Client: The site on my target, an ArsR family transcriptional regulator from Micrococcaceae, mixes arginines and acidic residues with polar and greasy patches across helices and loops. How does an antibody Fv complement such a surface?

Target sequence: MPKKVRPVDPEWSQDLDAALVAYGTAVRMQILRHLRIKGPSMRYQIAESTGISQSVLVQSLGKLESVGVIEANLPASERSTRALTYSLNRPRAEHLLRLVQKYVHGRGEMPPVPQGQAEIPK

Starting Fv: VH: EVQLVQSGPEVKKPGASIKVSCRASGYTDGYFDLTWVRQAPGQGLEWMGWIYLKPGVTNSAQKFQGRVTMTTDTSTSTAYMEVRSLRSDDTAVYYCARNDYYYSDDDWKSYWGQGTLVTVSS VL: DIVMTQSPLSLPVTLGQPASISCRSSRGLELDEDVDILNWFQQRPGQSPRRLIHNANKRDSGVPDRFSGSGSRTDFTLKISRVEAEDVGVYYCMQDIQQPYTFGQGTKVEIK

Structure prediction before any mutation:
Amino acid sequence: MPKKVRPVDPEWSQDLDAALVAYGTAVRMQILRHLRIKGPSMRYQIAESTGISQSVLVQSLGKLESVGVIEANLPASERSTRALTYSLNRPRAEHLLRLVQKYVHGRGEMPPVPQGQAEIPK
Amino acid sequence: EVQLVQSGPEVKKPGASIKVSCRASGYTDGYFDLTWVRQAPGQGLEWMGWIYLKPGVTNSAQKFQGRVTMTTDTSTSTAYMEVRSLRSDDTAVYYCARNDYYYSDDDWKSYWGQGTLVTVSS
Amino acid sequence: DIVMTQSPLSLPVTLGQPASISCRSSRGLELDEDVDILNWFQQRPGQSPRRLIHNANKRDSGVPDRFSGSGSRTDFTLKISRVEAEDVGVYYCMQDIQQPYTFGQGTKVEIK
Repeated sequence: MPKKVRPVDPEWSQDLDAALVAYGTAVRMQILRHLRIKGPSMRYQIAESTGISQSVLVQSLGKLESVGVIEANLPASERSTRALTYSLNRPRAEHLLRLVQKYVHGRGEMPPVPQGQAEIPK
Repeated sequence: EVQLVQSGPEVKKPGASIKVSCRASGYTDGYFDLTWVRQAPGQGLEWMGWIYLKPGVTNSAQKFQGRVTMTTDTSTSTAYMEVRSLRSDDTAVYYCARNDYYYSDDDWKSYWGQGTLVTVSS
Repeated sequence: DIVMTQSPLSLPVTLGQPASISCRSSRGLELDEDVDILNWFQQRPGQSPRRLIHNANKRDSGVPDRFSGSGSRTDFTLKISRVEAEDVGVYYCMQDIQQPYTFGQGTKVEIK
């Protein structure tokens, strides 16, 4: 598979690439949401909750683990023989979200809430 | 080393039920899914559903909901699939299959039972 | 339901020559830019099916390297670089991205 072209922006960190992996698809966001709400889970619990197929789950969990936003309770060499549970690495997941927000809004400032957004348009 | 051994062939009349067994032997801790697939004589393959052997969570294709029940006996590492209200077009070889998923793509493997011929005739 | 369409349905081959089987899906099977959820199975005469390829182009453990998969999105190909006598049988593509999981019609490979 061809590699993605990395942006030529000095503000674009390697962790922004990781954030796109973690949050760049509905499936991966649904998995992260499940783990945030339900806590550590086996693959079948994630499948039952989300409706995601087993093949898609295996691939998606692998990608999420590769960027560190989830953790498995067993090392890779032991996974074919034991119950495998995934948990959210919340500090890592939150860090990646903050980097996305900072990048999109520019250099770390949050835009103010517009004064007229709560008003009925005239 | 994983083997799936299914129950023997059966002949049934329309309206009867059949319960096909699939016993997993070799190394297993029961944390895997089994897939049920059938094949009418001279025809292709049709997915019926899956069961996570431990703790017995199941999902069946909508076509079979209401007629198919999948169960497990974890003490014998055996899965069962029952098809009720048999019709002549349920005549098929019924297979169970196990998919092992690993972190490394190089280790993926599938195991299939020998098949169970069910003949539905008057 | 995702319809999987194979061609050809019958493929007579000469021993030692390449063979190629096409599979087309009615919708994209891509999970992301680099993974397509597409499987290839082989069923030798009188035997149970056997998975050869997962994720469109990854060989299962123990599958000879003369088998290769390619393609993406909706168009996929299984190739046998040099057909051997043991390769006779029916080959099925199968998607398991969305229930119900569905197979192609099968391609019967036989020696001329």

Consultant: We can weigh each variant against the baseline, the best design so far. All structures and binding effects here are computed predictions, not measurements. Binder residues carry HC or LC for heavy or light chain, and the others are the target's. Numbering is sequential along each chain, not an antibody scheme.

Client: Is the HC p.Tyr31Arg/LC p.Asp32Asn variant a weaker or stronger partner?

Consultant: Weaker, the prediction says. In the baseline, HC Tyr31 in CDR-H1 rests on Met42 and Ala83, while LC Asp32 in CDR-L1 forms salt bridges with Arg28 and Lys63. The variant has no reliable pose, but losing the ring or the charge could each be costly.

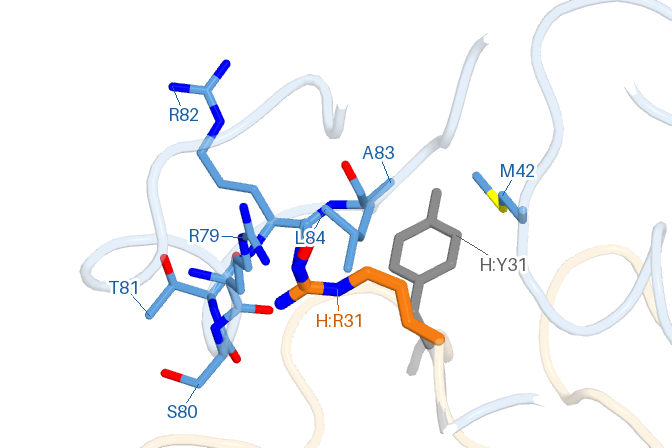
HC p.Tyr31Arg near Met42 and Ala83, with the old side chain gray, the new one orange and target residues blue. Each close-up shows one of several predicted models, with close polar atoms joined by dashes; the description keeps to bonds found in a majority of the models.

Client: What happens to binding with HC p.Tyr52Ile/p.Tyr103Met?

Consultant: It likely goes down. HC Tyr52 in CDR-H2 lies against Tyr44, and HC Tyr103 in CDR-H3 only grazes Glu65, Ser66 and Arg79. Isoleucine may be a poor substitute for a ring beside Tyr44, though the new pose is too uncertain to tell.

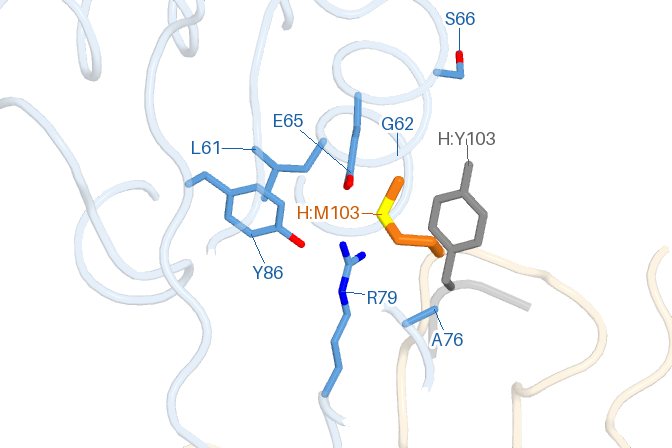
HC p.Tyr103Met with Glu65, Ser66, Arg79 and Tyr86.

Client: In which direction does HC p.Asp29Met/p.Val57Lys/LC p.Glu33Gln push binding?

Consultant: Downward, as modelled. HC Asp29 sits against Thr81 and Arg82 and hydrogen-bonds to the latter's backbone, HC Val57 touches Tyr44, and LC Glu33 brushes Met1 and Lys4. No dependable pose emerges, but removing acids and adding a lysine may sit badly with the site's basic residues.

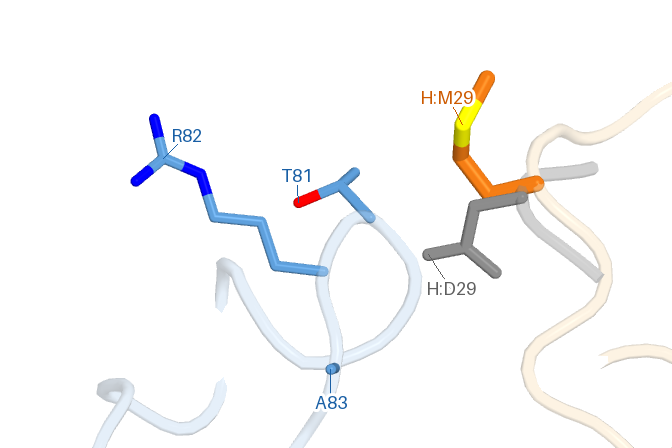
HC p.Asp29Met beside Thr81, Arg82 and Ala83.

Client: How would HC p.Thr58Ser/p.Tyr103Glu change the interaction?

Consultant: It is predicted to strengthen it, so this becomes the baseline. Where the tyrosine made glancing contact, HC Glu103 forms a salt bridge with Arg79 and a hydrogen bond to Tyr86, despite the like charge of nearby Glu65. HC position 58 has no lasting contact either way, so the glutamate is the likelier cause, though it is not isolated.

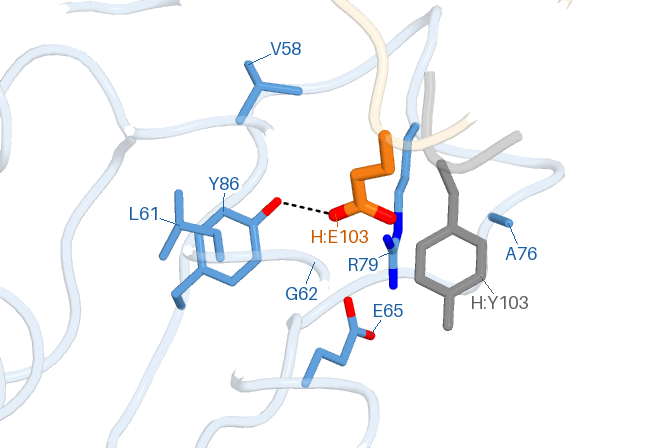
HC p.Tyr103Glu among Glu65, Arg79 and Tyr86.

Client: Is HC p.Tyr101Phe/p.Tyr102Leu bad news for binding?

Consultant: Yes, the prediction is unfavorable. HC Phe101 keeps the tyrosine's contacts with Ser55 and Val58, and HC position 102 trades a faint touch on Val58 and Gln59 for one on Ser80. Next door, HC Glu103 loses its bond to Tyr86, which may reflect a less favorable seating of CDR-H3.

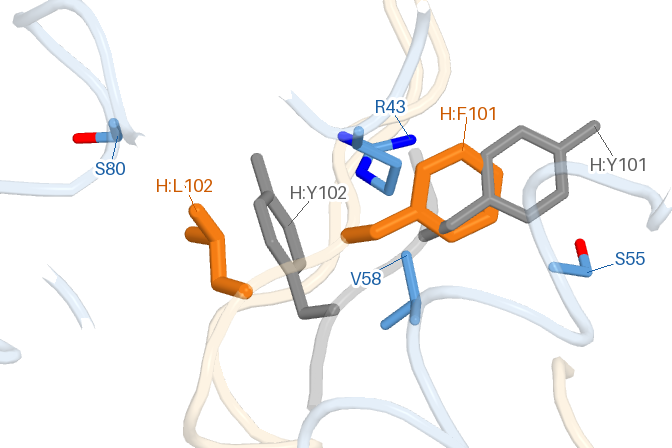
HC p.Tyr101Phe/p.Tyr102Leu with Arg43, Ser55, Val58 and Ser80.

Client: I need a binder at least as good as the baseline. Does HC p.Tyr52Phe/p.Pro55Phe clear that bar?

Consultant: Yes, it is predicted to surpass it, and both mutations carry forward. These CDR-H2 positions still meet Tyr44, and HC Asp33 gains a hydrogen bond to Gln54. A phenylalanine offers more surface than proline, so the pair may enclose the target's ring better.

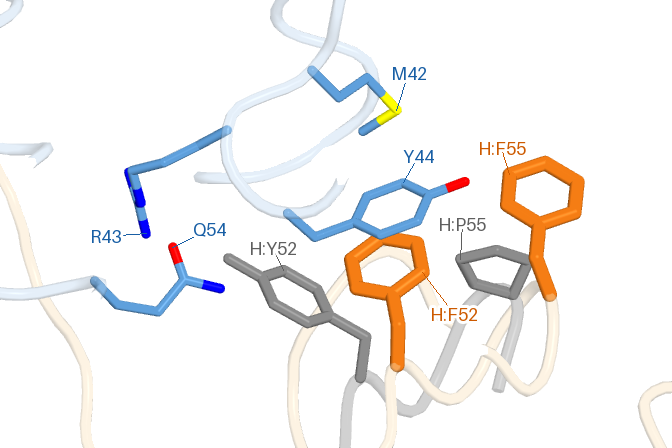
HC p.Tyr52Phe/p.Pro55Phe with Met42, Tyr44 and Gln54.

Client: Does HC p.Asp33Glu/LC p.Val35Thr/p.Asn55Trp make a weaker or stronger partner?

Consultant: Stronger, it appears from the prediction, and all three join the baseline. LC Thr35 keeps valine's contact with Gln59 and adds a hydrogen bond. In CDR-L2, LC Asn55 hardly reached Gln59, whereas the tryptophan covers Val58 and Gln59 and bonds to the Ser55 backbone. HC Glu33 gives up the bond to Gln54, so the gain plausibly comes from the light chain.

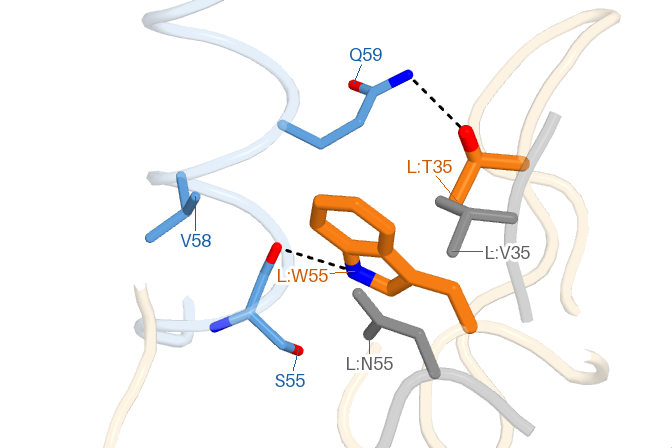
LC p.Val35Thr/p.Asn55Trp with Ser55, Val58 and Gln59.

Client: What happens to binding with HC p.Glu103Asp/LC p.Leu31Trp?

Consultant: It likely drops sharply. HC Asp103 still pairs with Arg79. LC Trp31 keeps leucine's contacts with Val27, Val56 and Gln59 and adds hydrogen bonds to Gln59 and Ser60. However, LC Thr35 and LC Trp55 lose their hydrogen bonds, and LC Asp32 no longer rests on Arg28. The bulky ring may be displacing its neighbors.

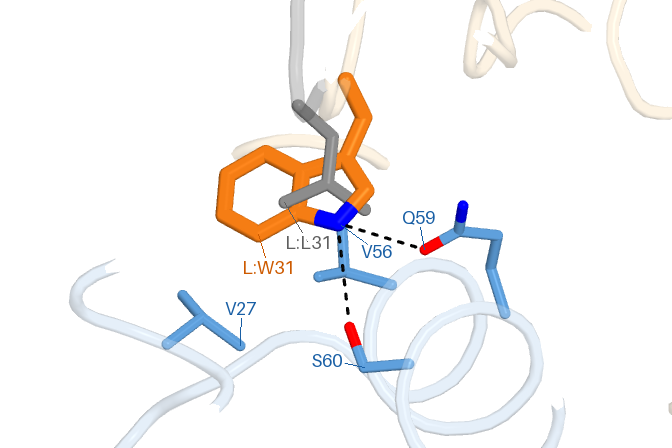
LC p.Leu31Trp with Val27, Val56, Gln59 and Ser60.

Client: Which way does LC p.Trp55Asn/p.Asp96Ser push binding?

Consultant: Steeply downward, by prediction. LC Asn55 bonds to Gln59 but loses the tryptophan's cover of Val58 and Gln59 and its bond to the Ser55 backbone. In CDR-L3, LC Ser96 keeps a backbone bond to Ser53 but drops the aspartate's bond to Ser55. Both mutations loosen the hold on the same helix, so the blame cannot be divided.

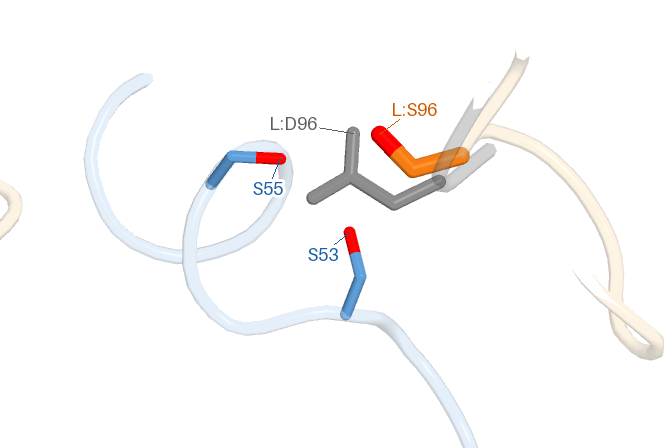
LC p.Asp96Ser beside Ser53 and Ser55.

Client: How would LC p.Leu31Phe/p.Tyr101Glu change the interaction?

Consultant: It is expected to weaken it. LC Phe31 adds Ser60 to leucine's contacts, while LC Glu101 leaves Ser53, where the tyrosine rested. As with tryptophan at LC position 31, LC Trp55 loses its backbone bond and LC Asp32 its packing on Arg28. That suggests a ring crowds this spot, though neither ring appears as a lone mutation.

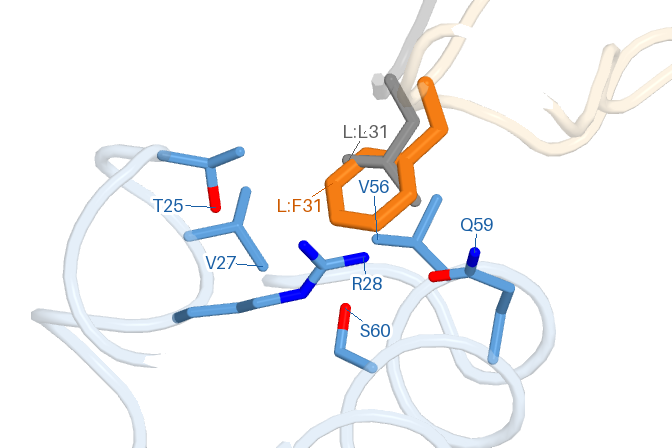
LC p.Leu31Phe with Val27, Arg28, Val56, Gln59 and Ser60.

Client: Is HC p.Leu53Pro/p.Asp105Pro bad news for binding?

Consultant: No, the prediction is good news, and both enter the baseline. Neither position holds a steady target contact before or after. Elsewhere, HC Phe52 gains contact with Gln54, HC Glu103 with Leu84 and HC Trp108 with Val58. Proline restricts the backbone, so CDR-H2 and CDR-H3 may be held in more useful shapes.

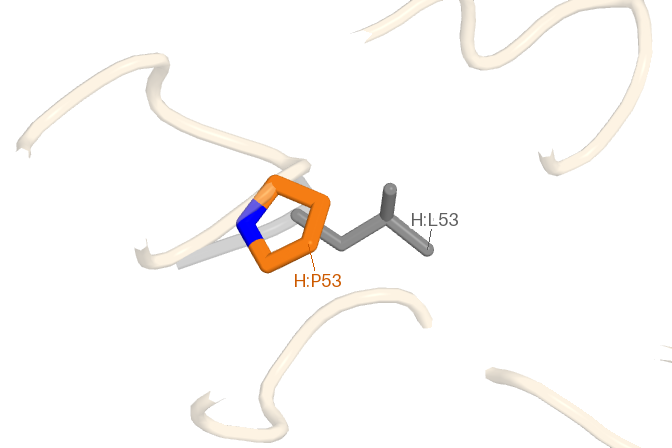
HC p.Leu53Pro, with no target residue near enough to draw.

Client: Does HC p.Glu33Gln/LC p.Tyr101Arg at least match the baseline?

Consultant: No, it is predicted to fall short. HC Glu33 now lies against Gln54, which the glutamine scarcely reaches, while LC Arg101 touches Ser53 as the tyrosine does. These small differences explain little, though both mutations make the binder more positive against an arginine-rich site.

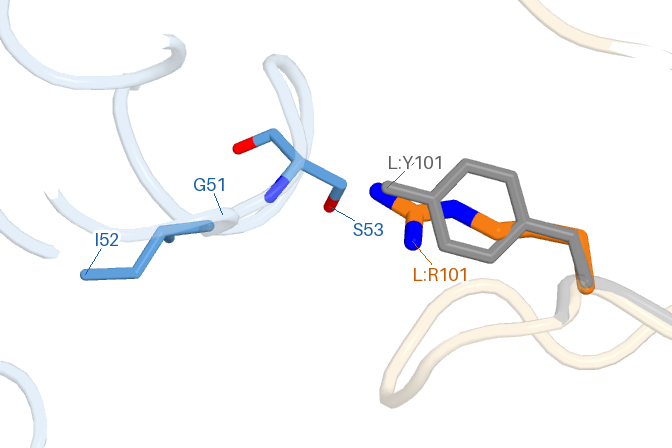
LC p.Tyr101Arg with Gly51, Ile52 and Ser53.

Client: Is HC p.Tyr31Trp/p.Arg98Asp/p.Tyr101Asp a weaker or stronger partner?

Consultant: Weaker, as computed. HC Trp31 extends the tyrosine's contacts to Glu78 and Ser80, HC Asp98 replaces a like-charge approach to Arg82 with a salt bridge, and HC Asp101 pairs with Arg43. But the ring against Gln54 and Ser55 is gone, HC Glu103 loses its Arg79 bridge and Leu84 contact, and HC Asp29 nears the acidic Glu78. Those costs seem to outweigh the new pairs.

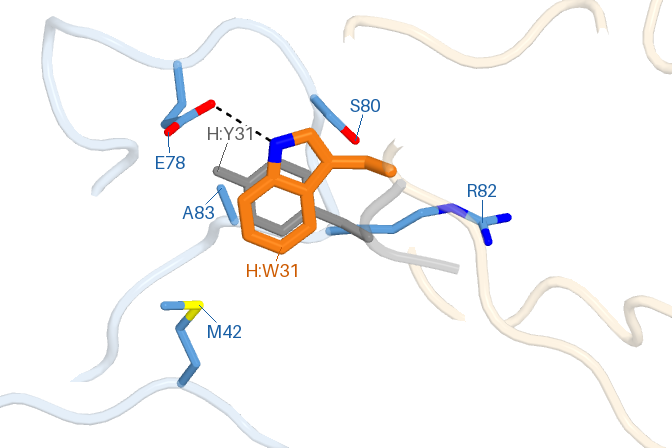
HC p.Tyr31Trp with Met42, Glu78, Ser80, Arg82 and Ala83, the old binder overlaid on the new pose.

Client: What happens to binding with HC p.Phe55Tyr/p.Asp100Glu?

Consultant: It likely stays put, and the baseline stands. HC Tyr55 meets Tyr44 as phenylalanine does. HC Glu100 loses the aspartate's bridge to Arg82, and HC Glu103 its bond to Tyr86, perhaps offset by new bonds from HC Tyr31 to the backbone of Arg43 and Tyr44.

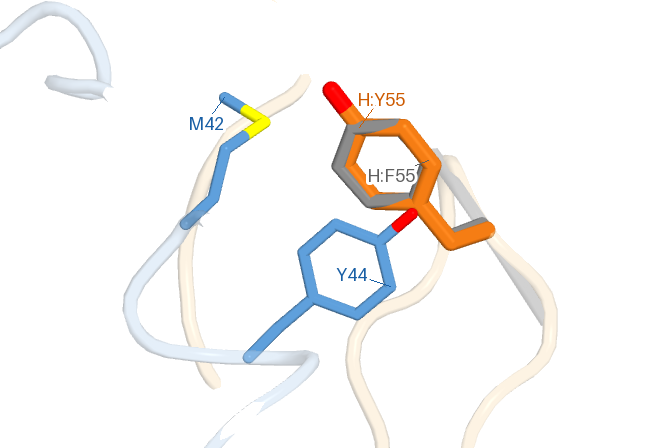
HC p.Phe55Tyr beside Met42 and Tyr44.

Client: Which design comes out best overall?

Consultant: The one carrying HC p.Asp33Glu/p.Tyr52Phe/p.Leu53Pro/p.Pro55Phe/p.Thr58Ser/p.Tyr103Glu/p.Asp105Pro and LC p.Val35Thr/p.Asn55Trp. It is predicted to bind far better than the start, with a confidently modelled interface.

Final sequence: VH: EVQLVQSGPEVKKPGASIKVSCRASGYTDGYFELTWVRQAPGQGLEWMGWIFPKFGVSNSAQKFQGRVTMTTDTSTSTAYMEVRSLRSDDTAVYYCARNDYYESPDDWKSYWGQGTLVTVSS VL: DIVMTQSPLSLPVTLGQPASISCRSSRGLELDEDTDILNWFQQRPGQSPRRLIHWANKRDSGVPDRFSGSGSRTDFTLKISRVEAEDVGVYYCMQDIQQPYTFGQGTKVEIK

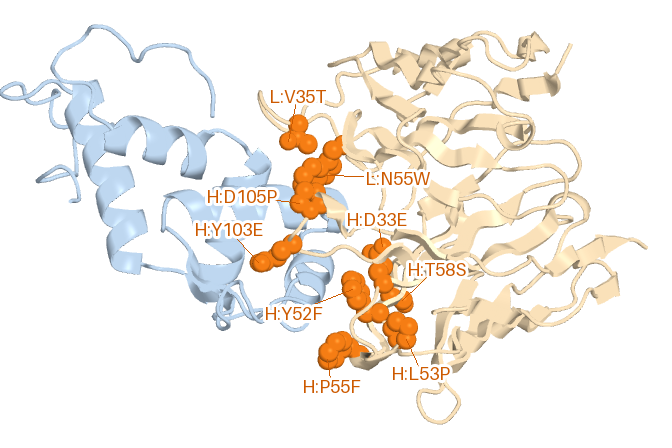
The final complex, with the target pale blue, the binder pale orange and side chains that differ from the start as orange spheres.

Client: So what does this target want from a binder?

Consultant: The predictions favor acids facing its basic residues: HC Glu103 at Arg79, HC Asp29 and HC Asp100 at Arg82, LC Asp32 at Arg28 and LC Asp34 at Lys63. They favor rings at HC positions 52 and 55 against Tyr44, with tyrosines kept at HC positions 31 and 101 and LC position 101. The helix bearing Ser55 and Gln59 suits LC Trp55 for packing and hydrogen bonding, LC Thr35 and LC Asp96 for polar contacts, and the modestly sized LC Leu31. Prolines at HC positions 53 and 105 may help from behind the interface.

They disfavor rings at LC position 31, making the binder more positive, and new contacts bought at the expense of established ones. Since every variant combines mutations, each single preference remains an inference.